Student: The target is a HEPN domain-containing protein from Pseudomonadota.

Target sequence: MVSVHDLLTKARRASSSAALLLDDGDINGACNRAYYAMFDAARAALLASGAPVDPNVVRTHNGVIAAFGLHLVKTGRVQPEWGRALNRAQEIRQVADYTGDGVDMELAAWVVEQSRMFIQAIRAGFQIDAPEPADKSPRRPRP

Starting binder sequence: MLTRDEARNIVAAARRGEPVTKEELLSILRVLLFFTDEYLTEEISKAVVEWYLEDPEQFLEVWFGR

Folding the sequences together gives this model.
């Protein structure tokens, strides 16, 4: 069983990979990885929310997109801009996959940045733990 | 079954405030967002229609915004 933390870890790795591909000039690769970062973060949000979604629905792109919109955006758990970002990222990925020249560097850069912001919004909105900086926190005894 | 261009025209008309039928609303989701009939059950279809009727501007922005 995949956890919320595992999904967000995958999402952050995919978003970091998207940024590297963008820097390398691989527009289509960057769009692909940015979308999959948002896909995994959306799955993490659905799991963290406890929304009553069929596990088979969240294995597909359409299922995740629909469930995210209807269970999280419509209910106010996620701001509308993140529903739009996810839907737009899937459209951009499909254009990049099928045409190879319908996405330019500016659009690719936008979707890569959206993937980073999307992950941050999900983490903050569902209070999913982030690693602490090494020297920041006061030390407390562990149980 | 709508073409993608016909579906985009319906979205544009809806943004102008022109009326959209339930069947058109579900069709643009099928065509533009690749929703399947298996996912668009009666209950999900009702939820989609209710969202559009309650707040059409938000609905259009979330699903079809740029």

All structures and binding outcomes here are computed, not measured.

The first design changes the binder's L to E at position 33 and F to K at position 35. L33 grazes the target's N62, while F35, in a loop, rests against N62, I65 and A66. My colleague wonders how this compares with the start. What is your opinion?

Tutor: It is predicted to bind more poorly, so the start remains our baseline. No reliable pose emerges. Losing the aromatic contact at 35 may matter, but the two substitutions cannot be judged separately.

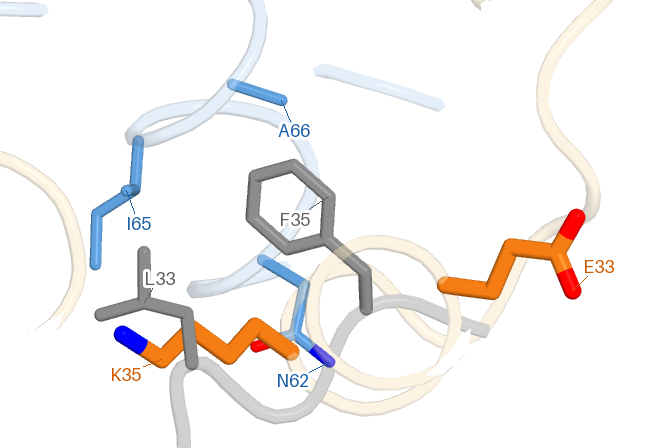
L to E at position 33 and F to K at position 35 are overlaid on the earlier pose, with old side chains gray, new ones orange, and target N62, I65 and A66 blue. Dashes in these pictures mark polar contacts in a single prediction; the text goes by what most predictions agree on, which may be fewer bonds.

Student: Next is R to D at position 66. R66 makes a backbone hydrogen bond to target R84 and sits near the like-charged R88. Claim: this binds better. Agree or disagree?

Tutor: Disagree; predicted binding is about equal, and R66 stays. Aspartate keeps the backbone bond and removes the pairing of positive charges, which suggests that repulsion costs little at the chain's end.

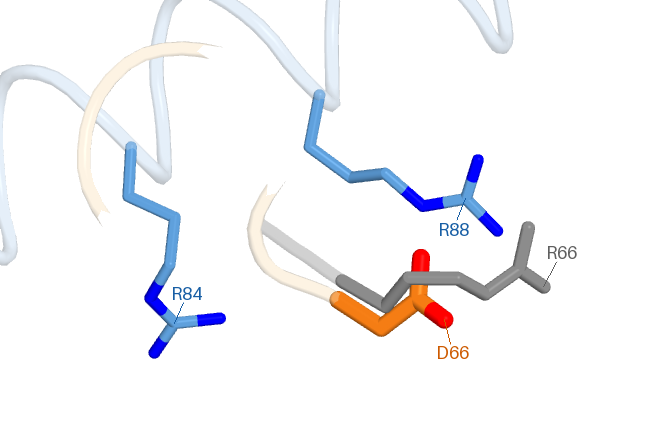
R to D at position 66 is shown with target R84 and R88.

Student: Take L to D at position 53 with W to F at position 63. L53, in helix 3, has no consistent target contact; W63, in helix 4, lies against target I65, G69 and N87. Pick the word: stronger or weaker?

Tutor: Much weaker in the prediction, with no dependable pose. The smaller ring may cover that surface less well, or aspartate may destabilize helix 3, or both.

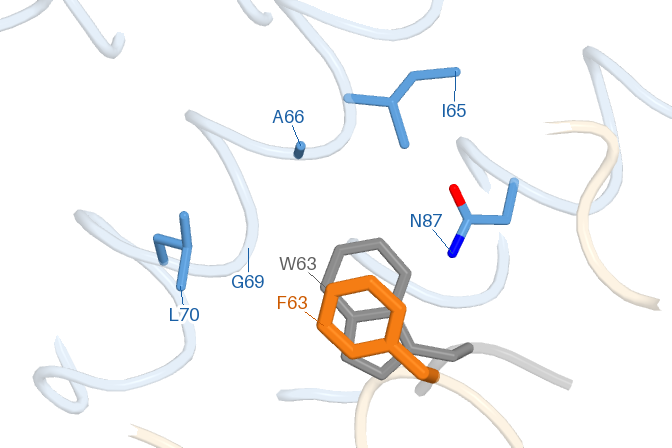
W to F at position 63 appears beside target I65, A66, G69, L70 and N87.

Student: Would Q to D at position 58 hurt the binder's grip? Q58, in helix 4, touches target P80.

Tutor: Yes, modelled binding weakens sharply, and the binder's placement becomes uncertain. Aspartate is shorter, charged and less suited to helices, so it may be a poor partner for the nonpolar proline ring.

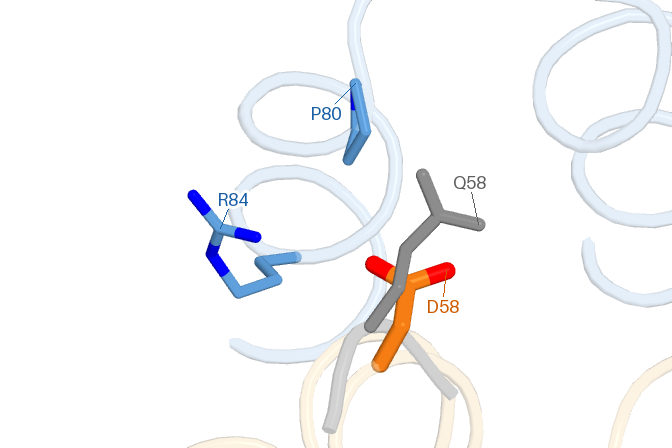
Q to D at position 58 is drawn with target P80 and R84.

Student: V62, in helix 4, contacts target V73, P80 and G83, and its backbone hydrogen bonds to N87. Estimate whether V to T at position 62 improves, impairs or maintains binding.

Tutor: It is expected to impair binding, and no trustworthy pose results. Threonine is about valine's size but swaps a methyl for a hydroxyl, which probably suits this nonpolar patch less well.

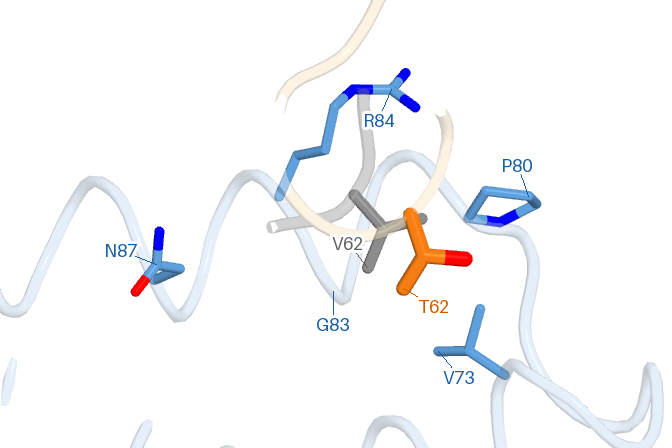
V to T at position 62 is shown among target V73, P80, G83, R84 and N87.

Student: Would A to Q at position 47 make binding weaker than the baseline, or stronger? A47, in helix 3, only brushes target K74.

Tutor: Probably neither; the predictions are roughly equal, so A47 stays. Glutamine reaches target L70, and binder R66 settles against target R88, but these extra contacts apparently add little.

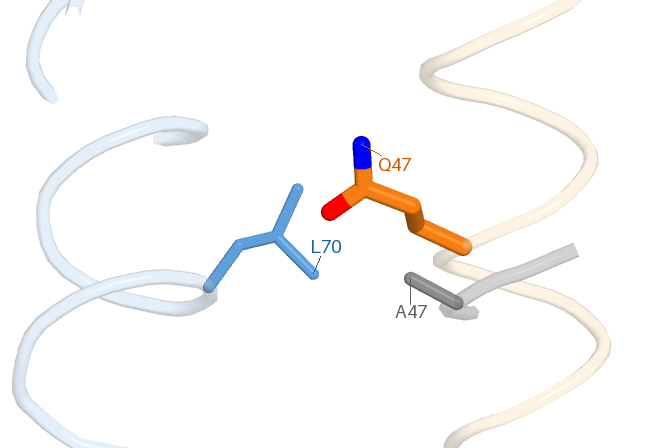
A to Q at position 47 appears with target L70.

Student: W51, in helix 3, lies across target G69, L70, V73 and K74. My colleague asks whether W to N at position 51 binds more poorly or more strongly. What do you think?

Tutor: Far more poorly, by prediction, and the binder has no clear placement. Glycine leaves room on the target helix for a broad ring, and small, polar asparagine presumably cannot fill it.

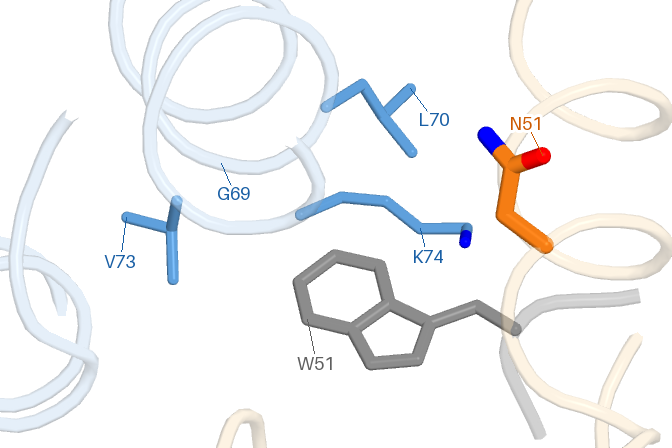
W to N at position 51 is overlaid on the earlier pose beside target G69, L70, V73 and K74.

Student: Consider F to Y at position 34 with W to Q at position 63. Loop residue F34 touches target Q94 and makes a backbone hydrogen bond to N62; W63 meets target I65, G69 and N87. Claim: this beats the baseline. Agree or disagree?

Tutor: Disagree; computed binding is far worse, without a reliable pose. Both designs that replace W63 fare badly, suggesting its large ring matters, though each carries a second substitution.

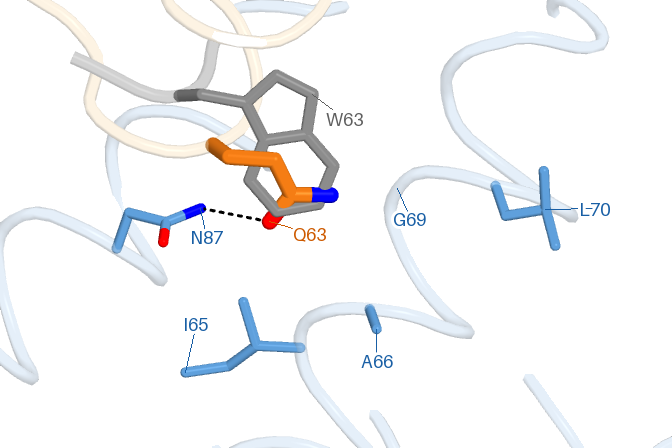
W to Q at position 63 is drawn with target I65, A66, G69, L70 and N87.

Student: Now take L to R at position 33 with E to D at position 61. L33, in helix 2, grazes target N62; E61, in helix 4, lies against target R84 and forms a salt bridge with it. Which word fits, stronger or weaker?

Tutor: Much stronger, as modelled, and both substitutions enter the baseline. R33 rests on target N87, hydrogen bonds to its backbone and side chain and to Q90, and forms a salt bridge with E91. D61 keeps the bridge to R84. Binder F34 trades its backbone bond for packing against N62, and F35 gains contact with target L70. Arginine's long reach into a polar, acidic patch is a plausible cause, but neither substitution is tested alone.

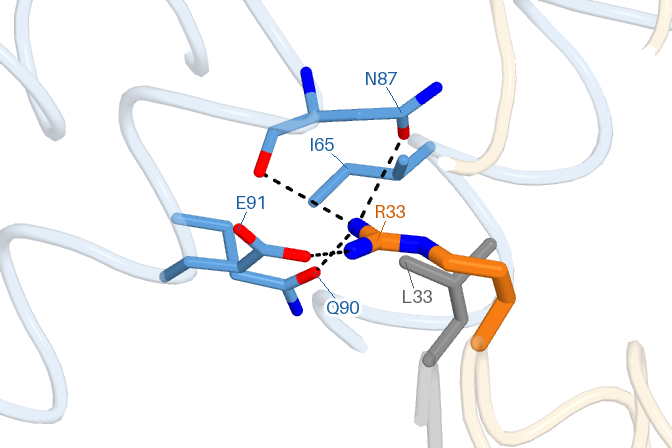
L to R at position 33 is shown with target I65, N87, Q90 and E91.

Student: Would Y to E at position 39 hurt the grip? This loop tyrosine leans on target V57 and A66.

Tutor: No, it is predicted to improve it, and E39 joins the baseline. Glutamate hydrogen bonds to target T60 and N62 and lies against N62. Binder F34 regains its backbone bond in place of packing on N62, F35 shifts from target L70 to N62, I44 meets target V57, and W63 loses target G69. The carboxylate probably helps by accepting hydrogen bonds from two neighboring polar side chains.

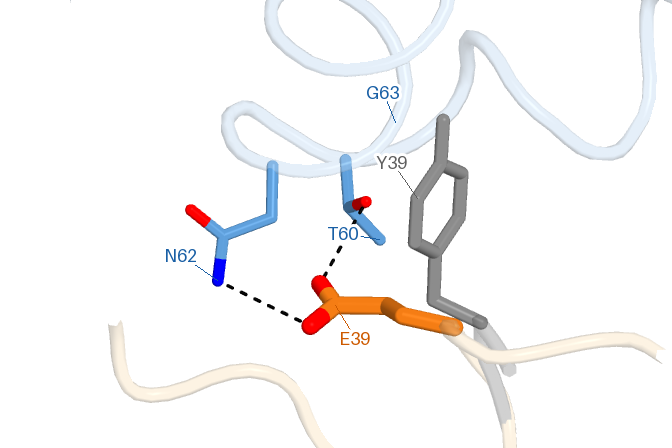
Y to E at position 39 appears with target T60, N62 and G63, with the old binder overlaid on the new pose.

Student: Estimate the effect of F to I at position 35 with Q to M at position 58. In the baseline, F35 touches target N62 and A66, and Q58 touches target P80.

Tutor: The pair is expected to impair binding severely. M58 still meets P80, while I35 keeps N62 but loses A66. Isoleucine may lack the ring's reach, though that small loss hardly explains so large a drop, and methionine may share the blame.

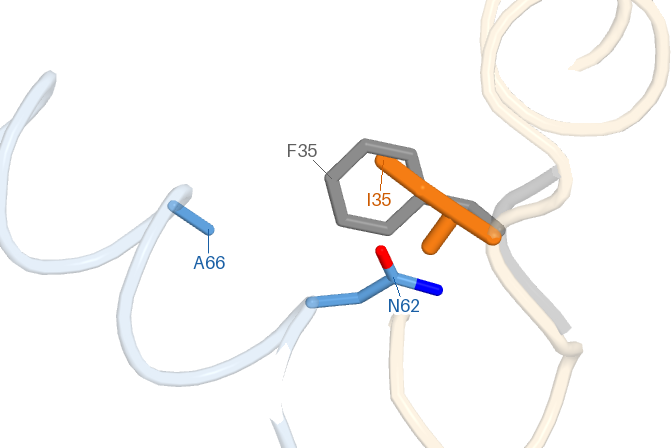
F to I at position 35 is drawn beside target N62 and A66.

Student: What about I to M at position 44 with D to E at position 61? I44, in helix 3, contacts target V57; D61 now has both packing and a salt bridge with target R84. Weaker than the baseline, or stronger?

Tutor: Weaker, according to the prediction. M44 keeps V57 and adds target A66 and L70, E61 keeps both interactions with R84, and binder R33 gains hydrogen bonds to target N62 and N87. The contacts do not explain the decline.

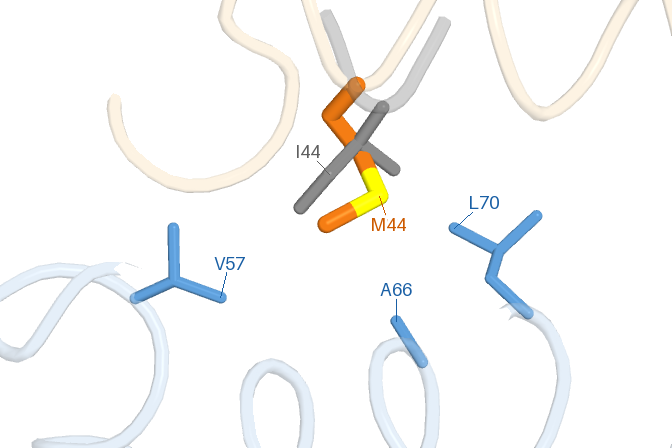
I to M at position 44 is shown with target V57, A66 and L70.

Student: My colleague asks about E to S at position 39. E39 hydrogen bonds to target T60 and N62 and rests against N62. How would you expect it to compare?

Tutor: It is predicted to bind more poorly. Serine still touches N62 but makes neither hydrogen bond, and binder W63 loses contact with target A66. Since glutamate outranks both serine and tyrosine, this site seems to prefer a carboxylate of that reach to a hydroxyl.

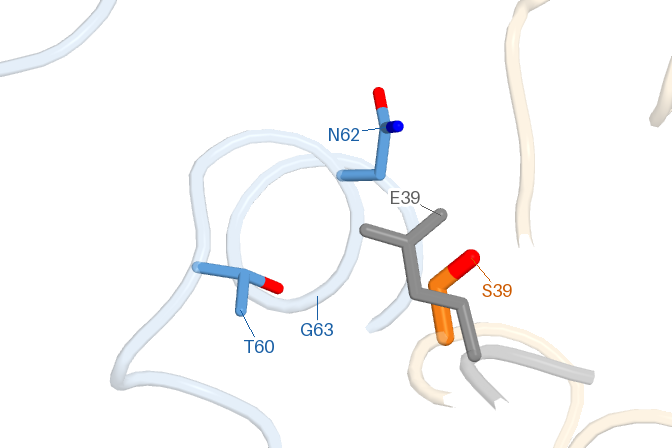
E to S at position 39 appears beside target T60, N62 and G63.

Student: Take W to E at position 51 with R to W at position 66. W51 covers target G69, L70, V73 and K74; R66 lies against target R88 despite their like charges. Claim: this is a better binder. Agree or disagree?

Tutor: Disagree; modelled binding is much worse, and the pose is unresolved. Losing W51 is the likelier cause, given the result with asparagine alone, although W66 could contribute.

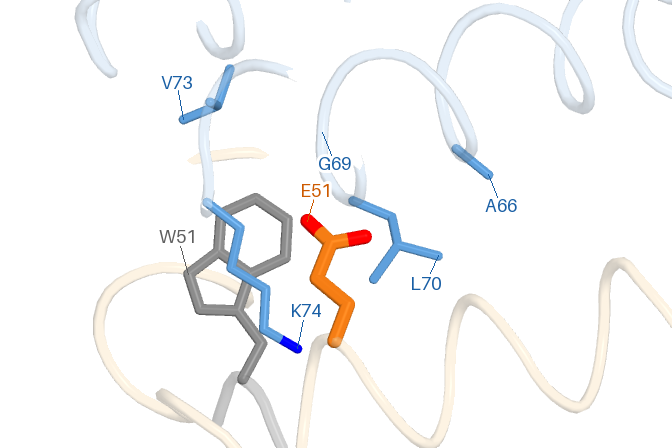
W to E at position 51 is drawn with target A66, G69, L70, V73 and K74.

Student: E54, in helix 3, forms a salt bridge with target K74. Choose a word for E to L at position 54: stronger or weaker?

Tutor: Weaker, by a large predicted margin, with no dependable placement. Leucine cannot pair with lysine's charge, so the salt bridge probably helps anchor this helix.

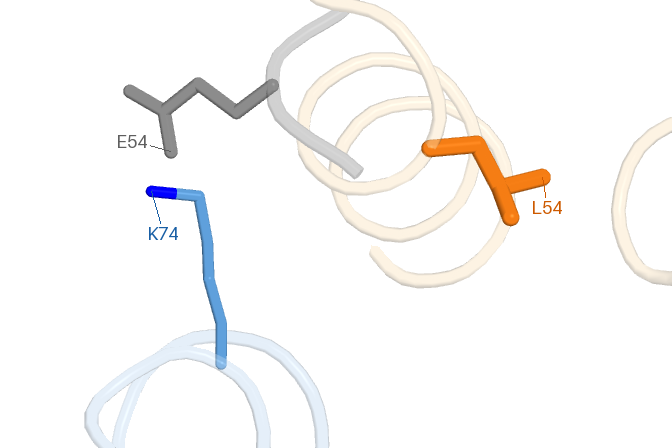
E to L at position 54 is overlaid on the earlier pose near target K74.

Student: Would F to G at position 34 with V to L at position 48 hurt the grip? F34 touches target Q94 and bonds through its backbone to N62; V48, in helix 3, just skims target L70.

Tutor: No, computed binding improves, and both substitutions are kept. G34 gives up Q94 but preserves the backbone bond, while L48 sits against L70. Leucine's extra length may close a hydrophobic gap, and glycine may let the loop relax, but their contributions cannot be separated.

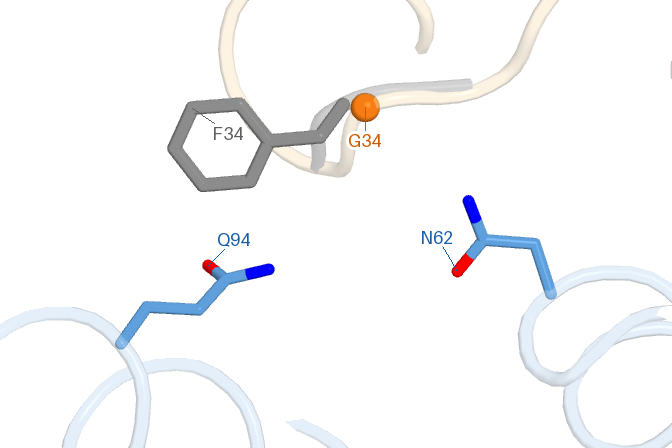
F to G at position 34 is shown with target N62 and Q94.

Student: Which design is best overall?

Tutor: That last one, which is predicted to bind far better than the start, with a confidently modelled interface. It carries L to R at position 33, F to G at position 34, Y to E at position 39, V to L at position 48 and E to D at position 61.

Final binder sequence: MLTRDEARNIVAAARRGEPVTKEELLSILRVLRGFTDEELTEEISKALVEWYLEDPEQFLDVWFGR

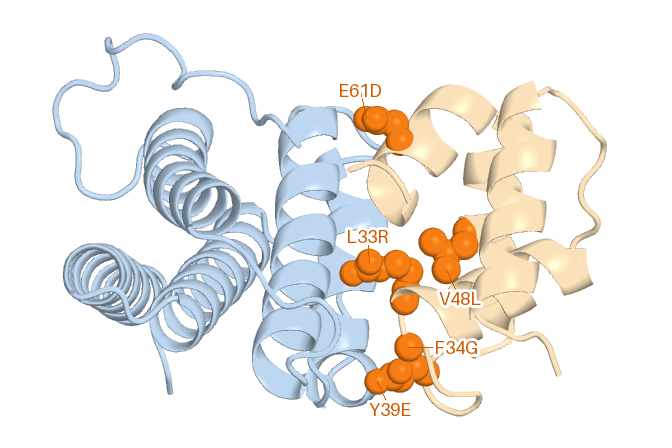
The final complex shows the target in pale blue and the binder in pale orange, with side chains that differ from the start as orange spheres.

Student: So what does this target want from a binder?

Tutor: The predictions favor nonpolar side chains against its helices. Binder W51 covers target G69, L70, V73 and K74, W63 covers I65, A66 and N87, and F35 meets N62 and A66. Smaller hydrophobic residues fill in around them: I44 against target V57, L48 against L70, and V62 against P80 and G83.

They also favor matched polar partners around that core: arginine at 33 reaching target N87, glutamate at 39 bonding to T60 and N62, glutamate at 54 pairing with K74, and an acidic residue at 61 facing R84. At 34, the backbone bond to target N62 seems to matter more than the ring, while 47 and 66 each tolerate the single substitution tried.

They argue against shrinking the aromatics, most clearly at 51, and against threonine at 62, aspartate at 58 or a nonpolar replacement for the charge at 54. Extra contacts alone do not ensure better predicted binding, so the side chains to favor are those whose size and chemistry match the patch they face.